# Reading an Antibody Interface on an MftR C-Terminal Domain-Containing Protein

## The starting design and how it sits

The target is an MftR C-terminal domain-containing protein from Anaeromyxobacter, and the sequence shown may be one domain of it. The binder is an antibody Fv, with a heavy chain (HC) and a light chain (LC). Every structure and every binding outcome below is computed from models, not measured at the bench. Residues are numbered sequentially along each chain as shown.

Target sequence: MLDAVMIGGRELRPAPLTLRGIHALMKAGHVSKLPGYAELPDHEQLVLMVGFVAAALGVEESWLWDNVGVADFDALRRLFEGVLLASRLVGEKPEPGEAVSR

Starting design: VH: EVQLVQSGAEVKKPGSSVKVSCKASGYTFGIQGIHWVRQAPGQGLEWIGYIRAFNDEKKYAQKFQGRVTLTSDKSTSTAYMELSSLRSEDTAVYYCARENVFSGSLGVWGQGTTVTVSS VL: DIQMTQSPSSLSASVGDRVTITCRASEHIDNKLSWYQQKPGKVPKLLIYNADNLEEGVPSRFSGSGSGTDFTLTISSLQPEDVATYYCQHTYGGLMTFGQGTRLEIK

Predicted starting complex, target first:
């Protein structure tokens, strides 16, 4: 289970994308930019991060733009990672020192 | 639980080809690219190229252009590297590795496949 | 392709020593540099990404610094289990090139 974060006085928890969320992201052209994300300019990375979090959590994009400050950026990044993991779009990193079992 | 499991060791003659497989498990294969890296005996790591299965995007190191072909099969979550016109200098351990989404660095590695090219 | 040159090619140090390994890129690569550790008989392991970010589970005695063309991996207090070959690698522009490696041994 992925941990909640605090942003703008709200507790936000990663959630998997629904078909509605995925459809919105596909229409926005965001899904096609996930391959090679690390190569995108910083502003494009931020646009994708906001888009995926908004679509998955049902939060307005405008609220995120207006309420995520510089101090919250790491929390937003963690939410984005959680959305991708919960949606099974990416894999977890192996945890160090943890016994691997199914 | 993310794993990359590679096919077994190969012994090949000069002039032939080899195809190494890399089966991914524990995540949805596609968005994170699979890179290929080799290491000749006693030598360093040498990057060969990558494939991102989601959009069939590929890049190759200049040295390997024309001799290497990277492919993938999304239905089996498997990436393949085929190296043609083998020479003794191609004797190496061949690794597959998965890129991290946010850094592009290679965070998960397969166990390696030894390819030996000898007469 | 961007060339990566490591220094030194090998070194010996004592347990507890501060160890520094450098990597130079032939072109400006911003902070797009990673460091890997390969212990004898093992597969490579990512230590540092984006020049100075420690990968999860990597001991805090490892650190990275630099940007542009000159980068440094530092082990603040060498431990016996740090015997390995260390590689830098750029990730700039989606292409990758490894440095030639630095072999680290204990005196």
């Amino acid at each position: 289970m992925l941990d909640a974060v605090m942003i703008g006085g709200r507790e936000l928890r990663p959630a998997p994308l629904t078909l509605r969320g995925i459809h919105a992201l596909m229409k926005a052209g965001h899904v096609s930019k996930l391959p090679g994300y690390a190569e995108l300019p910083d502003h494009e990375q931020l646009v994708l991060m906001v888009g995926f979090v908004a679509a998955a959590l049902g939060v307005e994009e405008s609220w995120l733009w207006d309420n995520v400050g510089v101090a919250d950026f790491d929390a937003l990044r963690r939410l984005f990672e959680g959305v991708l993991l919960a949606s099974r779009l990416v894999g977890e990193k192996p945890e160090p020192g943890e016994a691997v079992s199914r | 639980e993310v794993q990359l499991v590679q096919s077994g060791a190969e012994v090949k003659k000069p002039g032939s080809s080899v195809k190494v497989s890399c089966k991914a498990s524990g995540y949805t294969f596609g968005i994170q690219g699979i890179h290929w890296v080799r290491q000749a005996p006693g030598q360093g790591l040498e990057w060969i190229g990558y494939i991102r299965a989601f959009n069939d995007e590929k890049k190759y190191a200049q040295k390997f252009q024309g001799r290497v072909t990277l492919t993938s099969d999304k239905s089996t979550s498997t990436a393949y590297m085929e190296l043609s016109s083998l020479r003794s200098e191609d004797t190496a351990v061949y690794y597959c590795a998965r890129e991290n989404v946010f850094s592009g660095s290679l965070g998960v590695w397969g166990q390696g496949t030894t390819v030996t090219v000898s007469s | 392709d961007i060339q990566m040159t490591q220094s030194p090619s090998s070194l010996s140090a004592s347990v507890g020593d501060r160890v520094t390994i450098t990597c130079r890129a032939s072109e400006h690569i911003d902070n797009k540099l990673s460091w890997y550790q390969q212990k004898p008989g093992k597969v490579p392991k990512l230590l540092i990404y984006n020049a100075d970010n420690l990968e999860e589970g990597v001991p805090s005695r490892f650190s990275g610094s630099g940007s542009g063309t000159d980068f440094t991996l530092t082990i603040s207090s060498l431990q016996p289990e740090d015997v390995a070959t260390y590689y830098c690698q750029h990730t700039y522009g989606g292409l990758m090139t490894f440095g030639q490696g630095t072999r680290l041994e204990i005196k």

The modelled site on the target combines helical residues, among them L34, Y37, E39, F80 and L84, with loop residues around P35 and from R88 to P96. It therefore offers greasy and aromatic surface, an acidic residue at E39, and a loop with exposed backbone.

The heavy chain makes most of the contacts. In CDR-H1, I31 rests on target L34, P35 and L89, while the side chains of T28 and Q32 hydrogen-bond to the backbone of target R88 and G91. In CDR-H2, R52 forms a salt bridge with target E39 and lies against P35, where F54 and N55 also sit; F54 reaches V31 as well. In CDR-H3, F102 contacts target Y37, F80, E81 and L84. V101 touches Y37 and V90 and pairs backbone to backbone with A38. R98 meets G91, and V108 meets P94. The light chain contributes less: E55 forms a salt bridge with target K93, and E56 touches P96.

This design is the first baseline. Each variant is compared with the baseline current at that point.

## LC G94D

Q: CDR-L3 of the light chain carries a glycine at position 94. What happens to predicted binding when it becomes aspartate?

A: The G94D variant is expected to be a much weaker binder, so the baseline stays as it is. In the baseline, G94 only grazes target E39. With D94, the model finds no dependable placement on the target, so there are no new contacts to read. A likely reason is charge: the mutation puts an acidic side chain near a target residue that is also acidic.

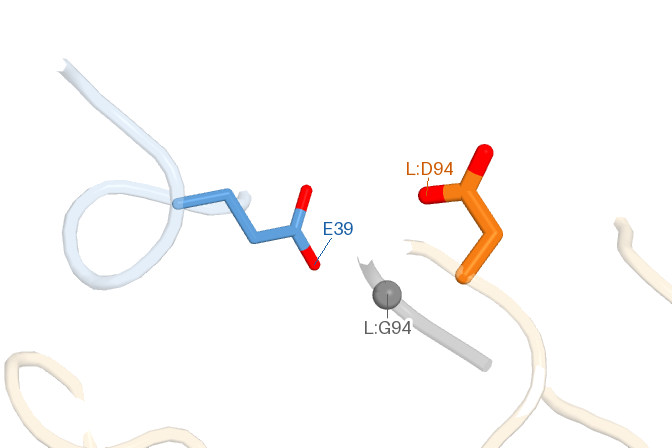
LC G94D near target E39, with the old side chain in gray, the new one in orange and target residues in blue, the variant laid onto the earlier design's pose. The close-ups each come from a single predicted structure, whose polar contacts are dashed; some don't hold up in repeat predictions, and the text doesn't count them.

## HC S103W

Q: S103 lies in CDR-H3. How does the design respond to tryptophan there?

A: Predicted binding is sharply reduced, and S103 is kept. The serine makes only slight contact with target A38, and the W103 variant has no reliable modelled pose. Tryptophan is far larger than serine, so the likely problem is bulk at a place where the baseline has a small side chain close to the target.

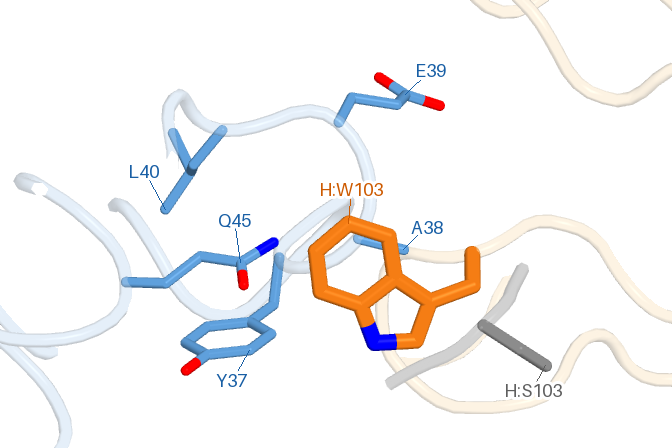
HC S103W with target Y37, A38, E39, L40 and Q45, the variant laid onto the earlier design's pose.

## HC R52F and HC R98T

Q: Two heavy-chain arginines change together, R52 in CDR-H2 to phenylalanine and R98 in CDR-H3 to threonine. Is the pair tolerated?

A: No, the pair is predicted to be severely damaging, and both arginines remain. In the baseline, R52 lies against target P35 and forms a salt bridge with E39, while R98 rests on G91. The double variant gives no trustworthy pose. Neither replacement carries a positive charge, so losing the partner for E39 may contribute, but this variant cannot divide the blame between the two mutations.

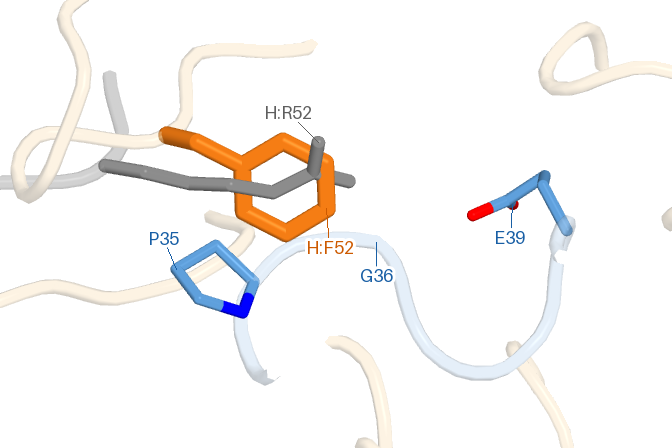
HC R52F with target P35, G36 and E39.

## HC N55Q and HC F102L

Q: N55 in CDR-H2 becomes glutamine while F102 in CDR-H3 becomes leucine. What is the predicted effect?

A: This variant is expected to be a far weaker binder, and neither mutation is carried forward. N55 sits on target P35, and F102 reaches Y37, F80, E81 and L84. The model loses its confident placement when both change. The broader contact belongs to F102, and leucine lacks its aromatic ring, which may matter beside Y37 and F80. Still, the effect of N55Q is not separated out.

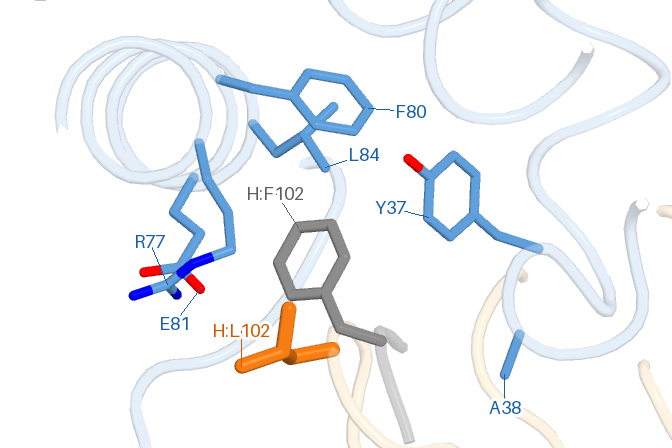
HC F102L with target Y37, A38, R77, F80, E81 and L84, the variant laid onto the earlier design's pose.

## HC R52Y

Q: Here R52 of CDR-H2 changes alone, to tyrosine. Can a neutral aromatic side chain take its place?

A: Predicted binding is greatly reduced, so R52 stays in the baseline. The arginine both touches target P35 and forms a salt bridge with E39. No settled pose emerges for Y52. Tyrosine could in principle lie against a proline, but it has no positive charge to pair with E39, and that is the likeliest cost of this single mutation.

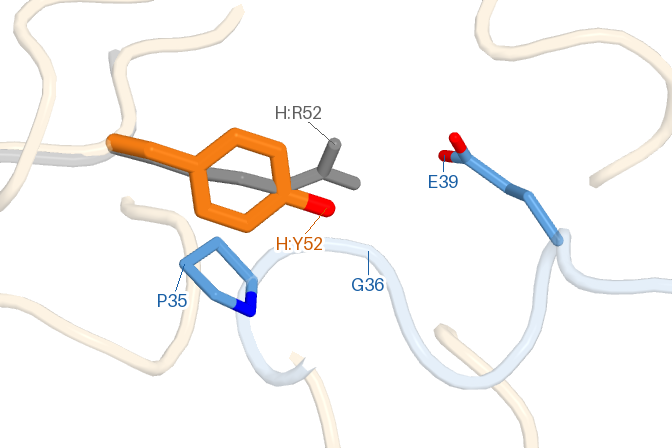
HC R52Y with target P35, G36 and E39, the variant laid onto the earlier design's pose.

## HC S103N

Q: Position 103 in CDR-H3 is tested again, now with asparagine. Does this polar side chain change the prediction?

A: Predicted binding is essentially unchanged, and the baseline keeps S103. N103 makes the same light contact with target A38 as the serine did. Elsewhere, V101 no longer touches Y37 and V108 no longer touches P94, yet the overall prediction hardly moves. Asparagine is polar and much smaller than tryptophan, which may be why it is tolerated here.

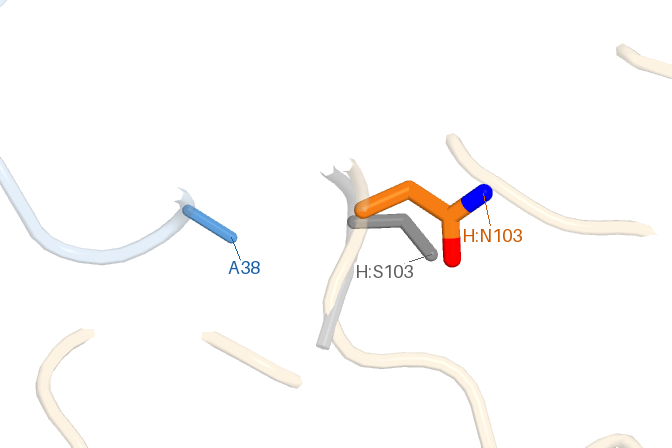
HC S103N with target A38.

## HC N55D and HC S103H

Q: What if N55 in CDR-H2 becomes aspartate and S103 in CDR-H3 becomes histidine at the same time?

A: The combination is predicted to bind much more weakly, and both original residues are retained. N55 rests on target P35 and S103 barely meets A38; once both change, the model offers no credible pose. Aspartate adds a negative charge and histidine adds bulk, and either could be unwelcome. The contacts do not show which mutation is responsible.

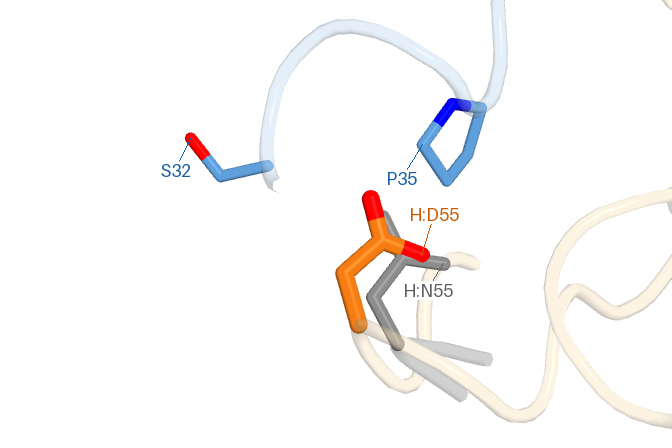
HC N55D with target S32 and P35.

## HC F54G

Q: F54 sits in CDR-H2. What does the design lose or gain when glycine removes its side chain?

A: The F54G variant is expected to be a weaker binder, though it still has a modelled pose, and F54 is kept. The phenylalanine covers target V31 and P35, whereas G54 holds no lasting contact. Further contacts vanish too: V2 with E92, Y27 with G91, and the hydrogen bond from the Q32 side chain to the backbone of G91. The simplest reading is that a greasy patch on the target loses its cover.

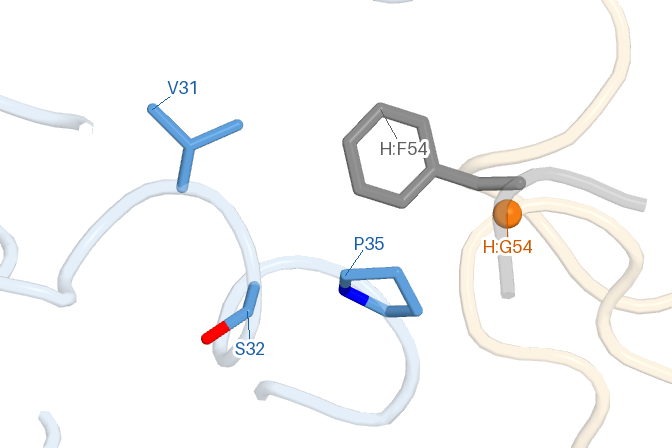
HC F54G with target V31, S32 and P35.

## LC T91R

Q: T91 in CDR-L3 has no consistent contact with the target. What does arginine do at this position?

A: The mutation is predicted to be advantageous, and T91R joins the baseline. The R91 side chain forms a hydrogen bond to the backbone of target A38, where threonine offered nothing steady. There is a price, since V2 no longer touches E92 and V101 no longer touches Y37. Arginine's longer, polar side chain probably explains the new reach, and the gain appears to outweigh the losses.

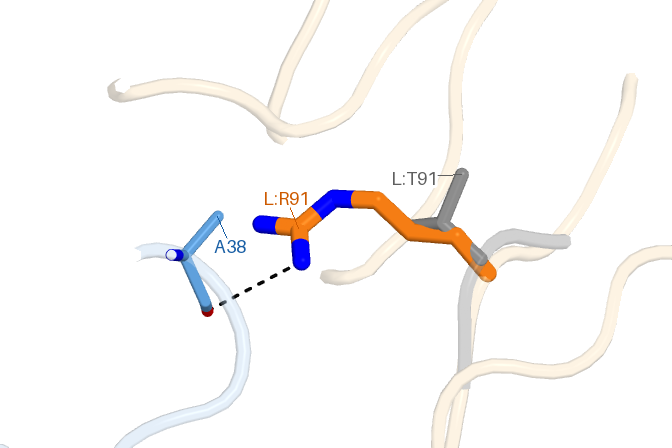
LC T91R with target A38.

## HC V101F and HC L106P

Q: With LC R91 in place, two CDR-H3 residues change: V101 to phenylalanine and L106 to proline. How does the pair fare?

A: The pair is predicted to bind more tightly, and both mutations enter the baseline. V101 touches target V90 and shares a backbone-to-backbone hydrogen bond with A38. F101 gives up that bond but spreads over L34, Y37, F80, L84 and V90. Its neighbour F102 gains R77 and loses L84. Position 106 has no steady target contact before or after, so any contribution from proline cannot be read from contacts. The larger aromatic side chain at 101 is a plausible source of the gain, but it is not isolated.

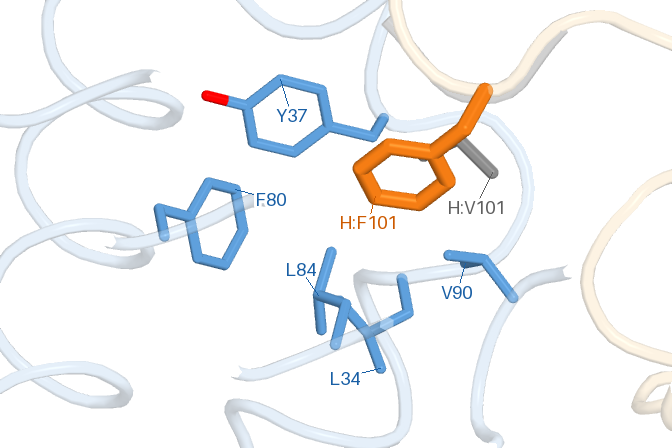
HC V101F with target L34, Y37, F80, L84 and V90.

## HC F102M and LC R91N

Q: One mutation falls on each chain: F102 in CDR-H3 becomes methionine, and R91 in CDR-L3 becomes asparagine. Does the interface hold?

A: Predicted binding drops heavily, and the baseline keeps F102 and R91. In that baseline, F102 contacts target Y37, R77, F80 and E81, while R91 rests on A38 and hydrogen-bonds to its backbone. The variant yields no dependable pose. Asparagine is shorter than arginine and uncharged, and methionine is not aromatic, so both sites may suffer; the result does not rank them.

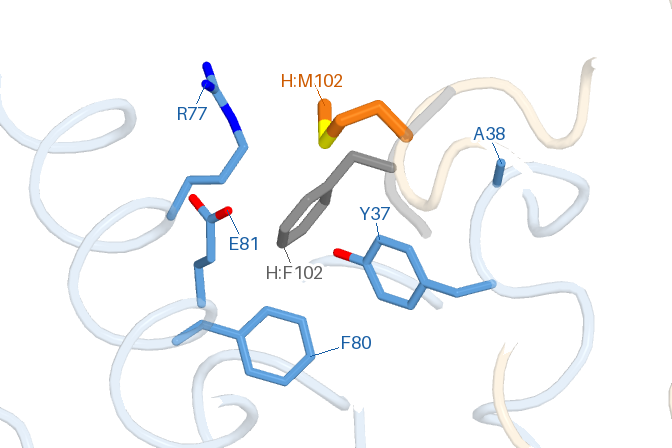
HC F102M with target Y37, A38, R77, F80 and E81, the variant laid onto the earlier design's pose.

## HC F102V

Q: Now F102 changes by itself, to valine. Is a smaller hydrophobic side chain enough?

A: It is not: the mutation is predicted to be highly damaging, and F102 remains. The phenylalanine spans target Y37, R77, F80 and E81, and the model finds no convincing pose without it. Valine is still hydrophobic but is smaller and has no ring, so it probably cannot cover the same surface. Because this is a single mutation, the loss belongs to position 102.

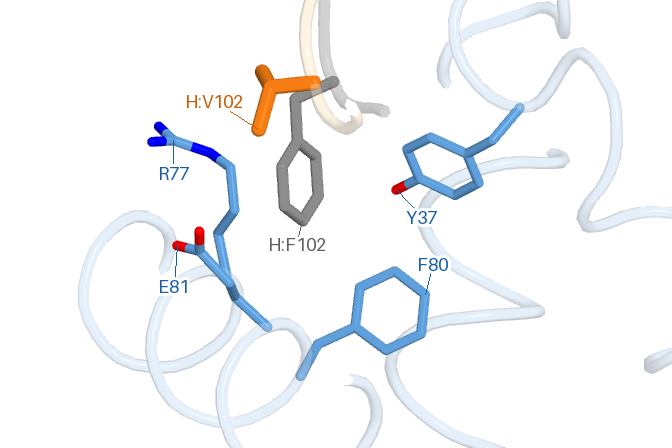
HC F102V with target Y37, R77, F80 and E81, the variant laid onto the earlier design's pose.

## HC V108L

Q: V108 lies late in CDR-H3. What follows from exchanging it for leucine?

A: Predicted binding is improved, and V108L is added to the baseline. Both side chains rest on the same residue, target P94, so the contact list itself does not explain the gain. Leucine is slightly larger and equally greasy, and may simply cover the proline better.

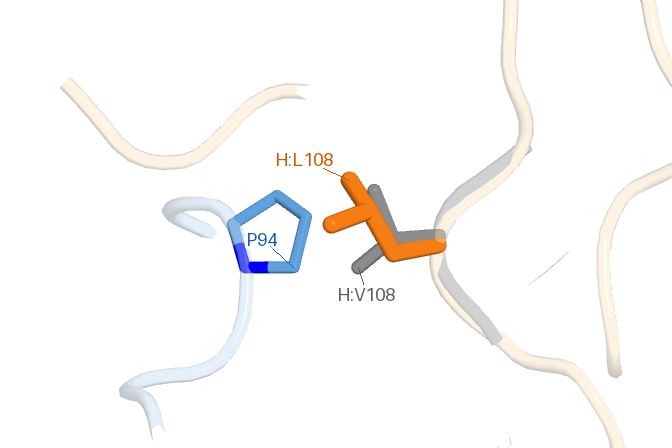
HC V108L with target P94.

## HC N55D and HC F101L

Q: Aspartate returns at position 55 of CDR-H2, this time alongside leucine at position 101 of CDR-H3. What is the prediction?

A: The double variant is expected to be a much weaker binder, leaving the baseline unchanged. N55 sits against target P35, and F101 covers L34, Y37, F80, L84 and V90. Neither replacement can be assessed in place, because no reliable pose results. Leucine is smaller than phenylalanine and lacks its ring, while aspartate introduces a negative charge; the two effects remain entangled.

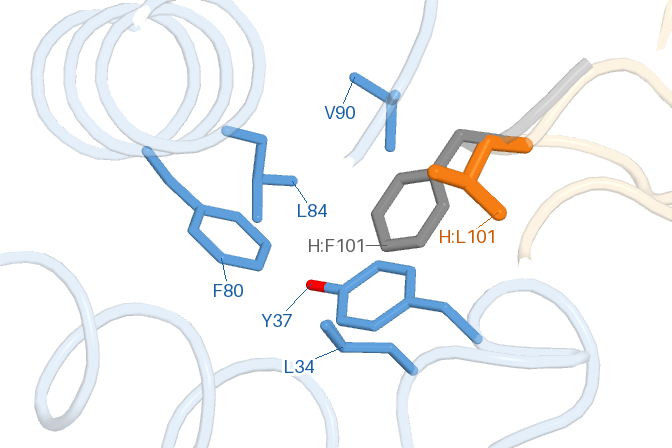
HC F101L with target L34, Y37, F80, L84 and V90, the variant laid onto the earlier design's pose.

## HC Y27Q and HC R52W

Q: Y27 in CDR-H1 becomes glutamine and R52 in CDR-H2 becomes tryptophan. Can the new side chains stand in for the old?

A: Only in part: the variant is predicted to bind more weakly, and the baseline keeps Y27 and R52. Q27 still touches target G91, and W52 still rests on P35 and G36, but the salt bridge with E39 is gone. T28 also loses its hydrogen bond to the backbone of R88, and F54 and N55 leave P35. In return, I31 gains V90 and a backbone-to-backbone hydrogen bond with L89, and Y95 reaches R102. The missing charge pairing may weigh most, although two mutations are involved.

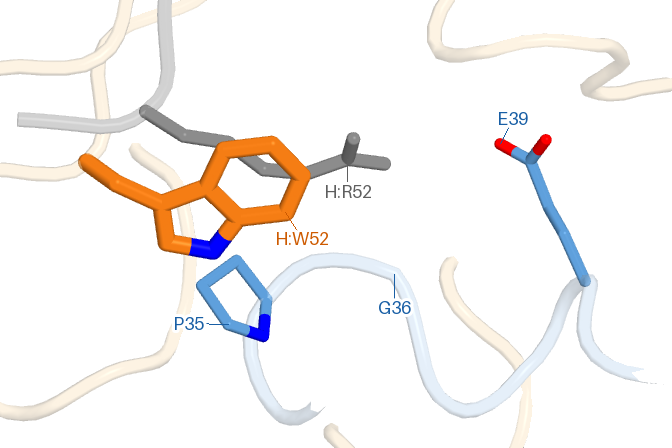
HC R52W with target P35, G36 and E39.

## HC F101L and HC F102M

Q: Both neighbouring phenylalanines of CDR-H3 change, F101 to leucine and F102 to methionine. Do flexible hydrophobic side chains suffice?

A: The pair is predicted to be damaging, though a pose survives, and both phenylalanines stay. L101 keeps target L34, Y37 and V90 but loses F80 and L84. M102 holds the same four residues as F102: Y37, R77, F80 and E81. The visible loss is therefore at 101, and the absence of both aromatic rings may add to it, but the separate contributions are not resolved.

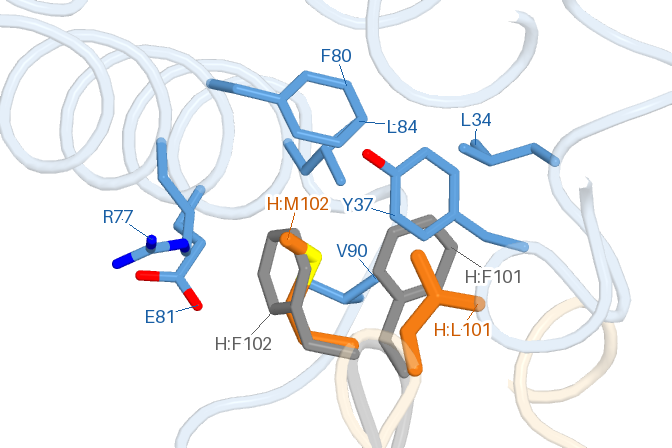
HC F101L and HC F102M with target L34, Y37, R77, F80, E81, L84 and V90.

## The final design

The best design overall is the last baseline, carrying LC T91R and HC V101F, L106P and V108L. It is predicted to bind far more tightly than the starting design, with a confidently modelled interface.

Final design: VH: EVQLVQSGAEVKKPGSSVKVSCKASGYTFGIQGIHWVRQAPGQGLEWIGYIRAFNDEKKYAQKFQGRVTLTSDKSTSTAYMELSSLRSEDTAVYYCARENFFSGSPGLWGQGTTVTVSS VL: DIQMTQSPSSLSASVGDRVTITCRASEHIDNKLSWYQQKPGKVPKLLIYNADNLEEGVPSRFSGSGSGTDFTLTISSLQPEDVATYYCQHRYGGLMTFGQGTRLEIK

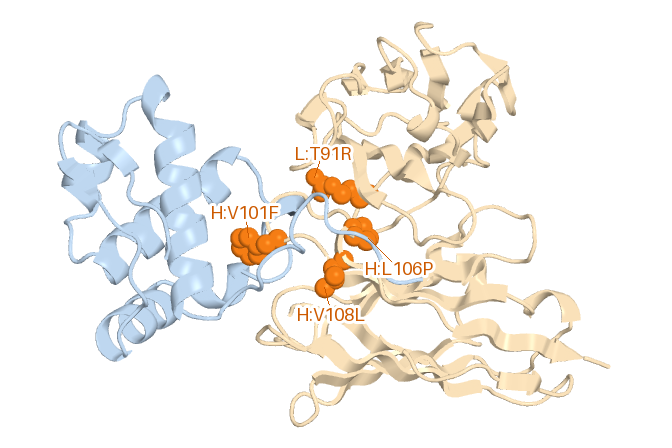
The whole final complex, with the target in pale blue, the binder in pale orange and the side chains that differ from the start as orange spheres.

## What this target wants from a binder

The predictions favor a heavy-chain-led interface centred on CDR-H3. At HC 102 they favor phenylalanine over target Y37, R77, F80 and E81: valine alone is predicted to be highly damaging, and the leucine and methionine variants also lose, though always with a second mutation. At HC 101, a large aromatic side chain suits the greasy surface from L34 to V90, with the caution that V101F arrived together with L106P. At HC 108, leucine is preferred to valine against P94.

CDR-H2 needs a positive charge at HC 52 to pair with target E39. Tyrosine alone fails there, and phenylalanine and tryptophan fail in pairs. HC 54 needs a hydrophobic side chain over P35, since glycine weakens the prediction. HC N55 is best left alone, although its replacements were never tested singly.

Near target A38, LC 91 favors a long, polar arginine that can reach the backbone. HC 103 favors something small: serine and asparagine are about equal, while tryptophan is strongly disfavored. Added negative charge near E39 is best avoided, as LC G94D suggests.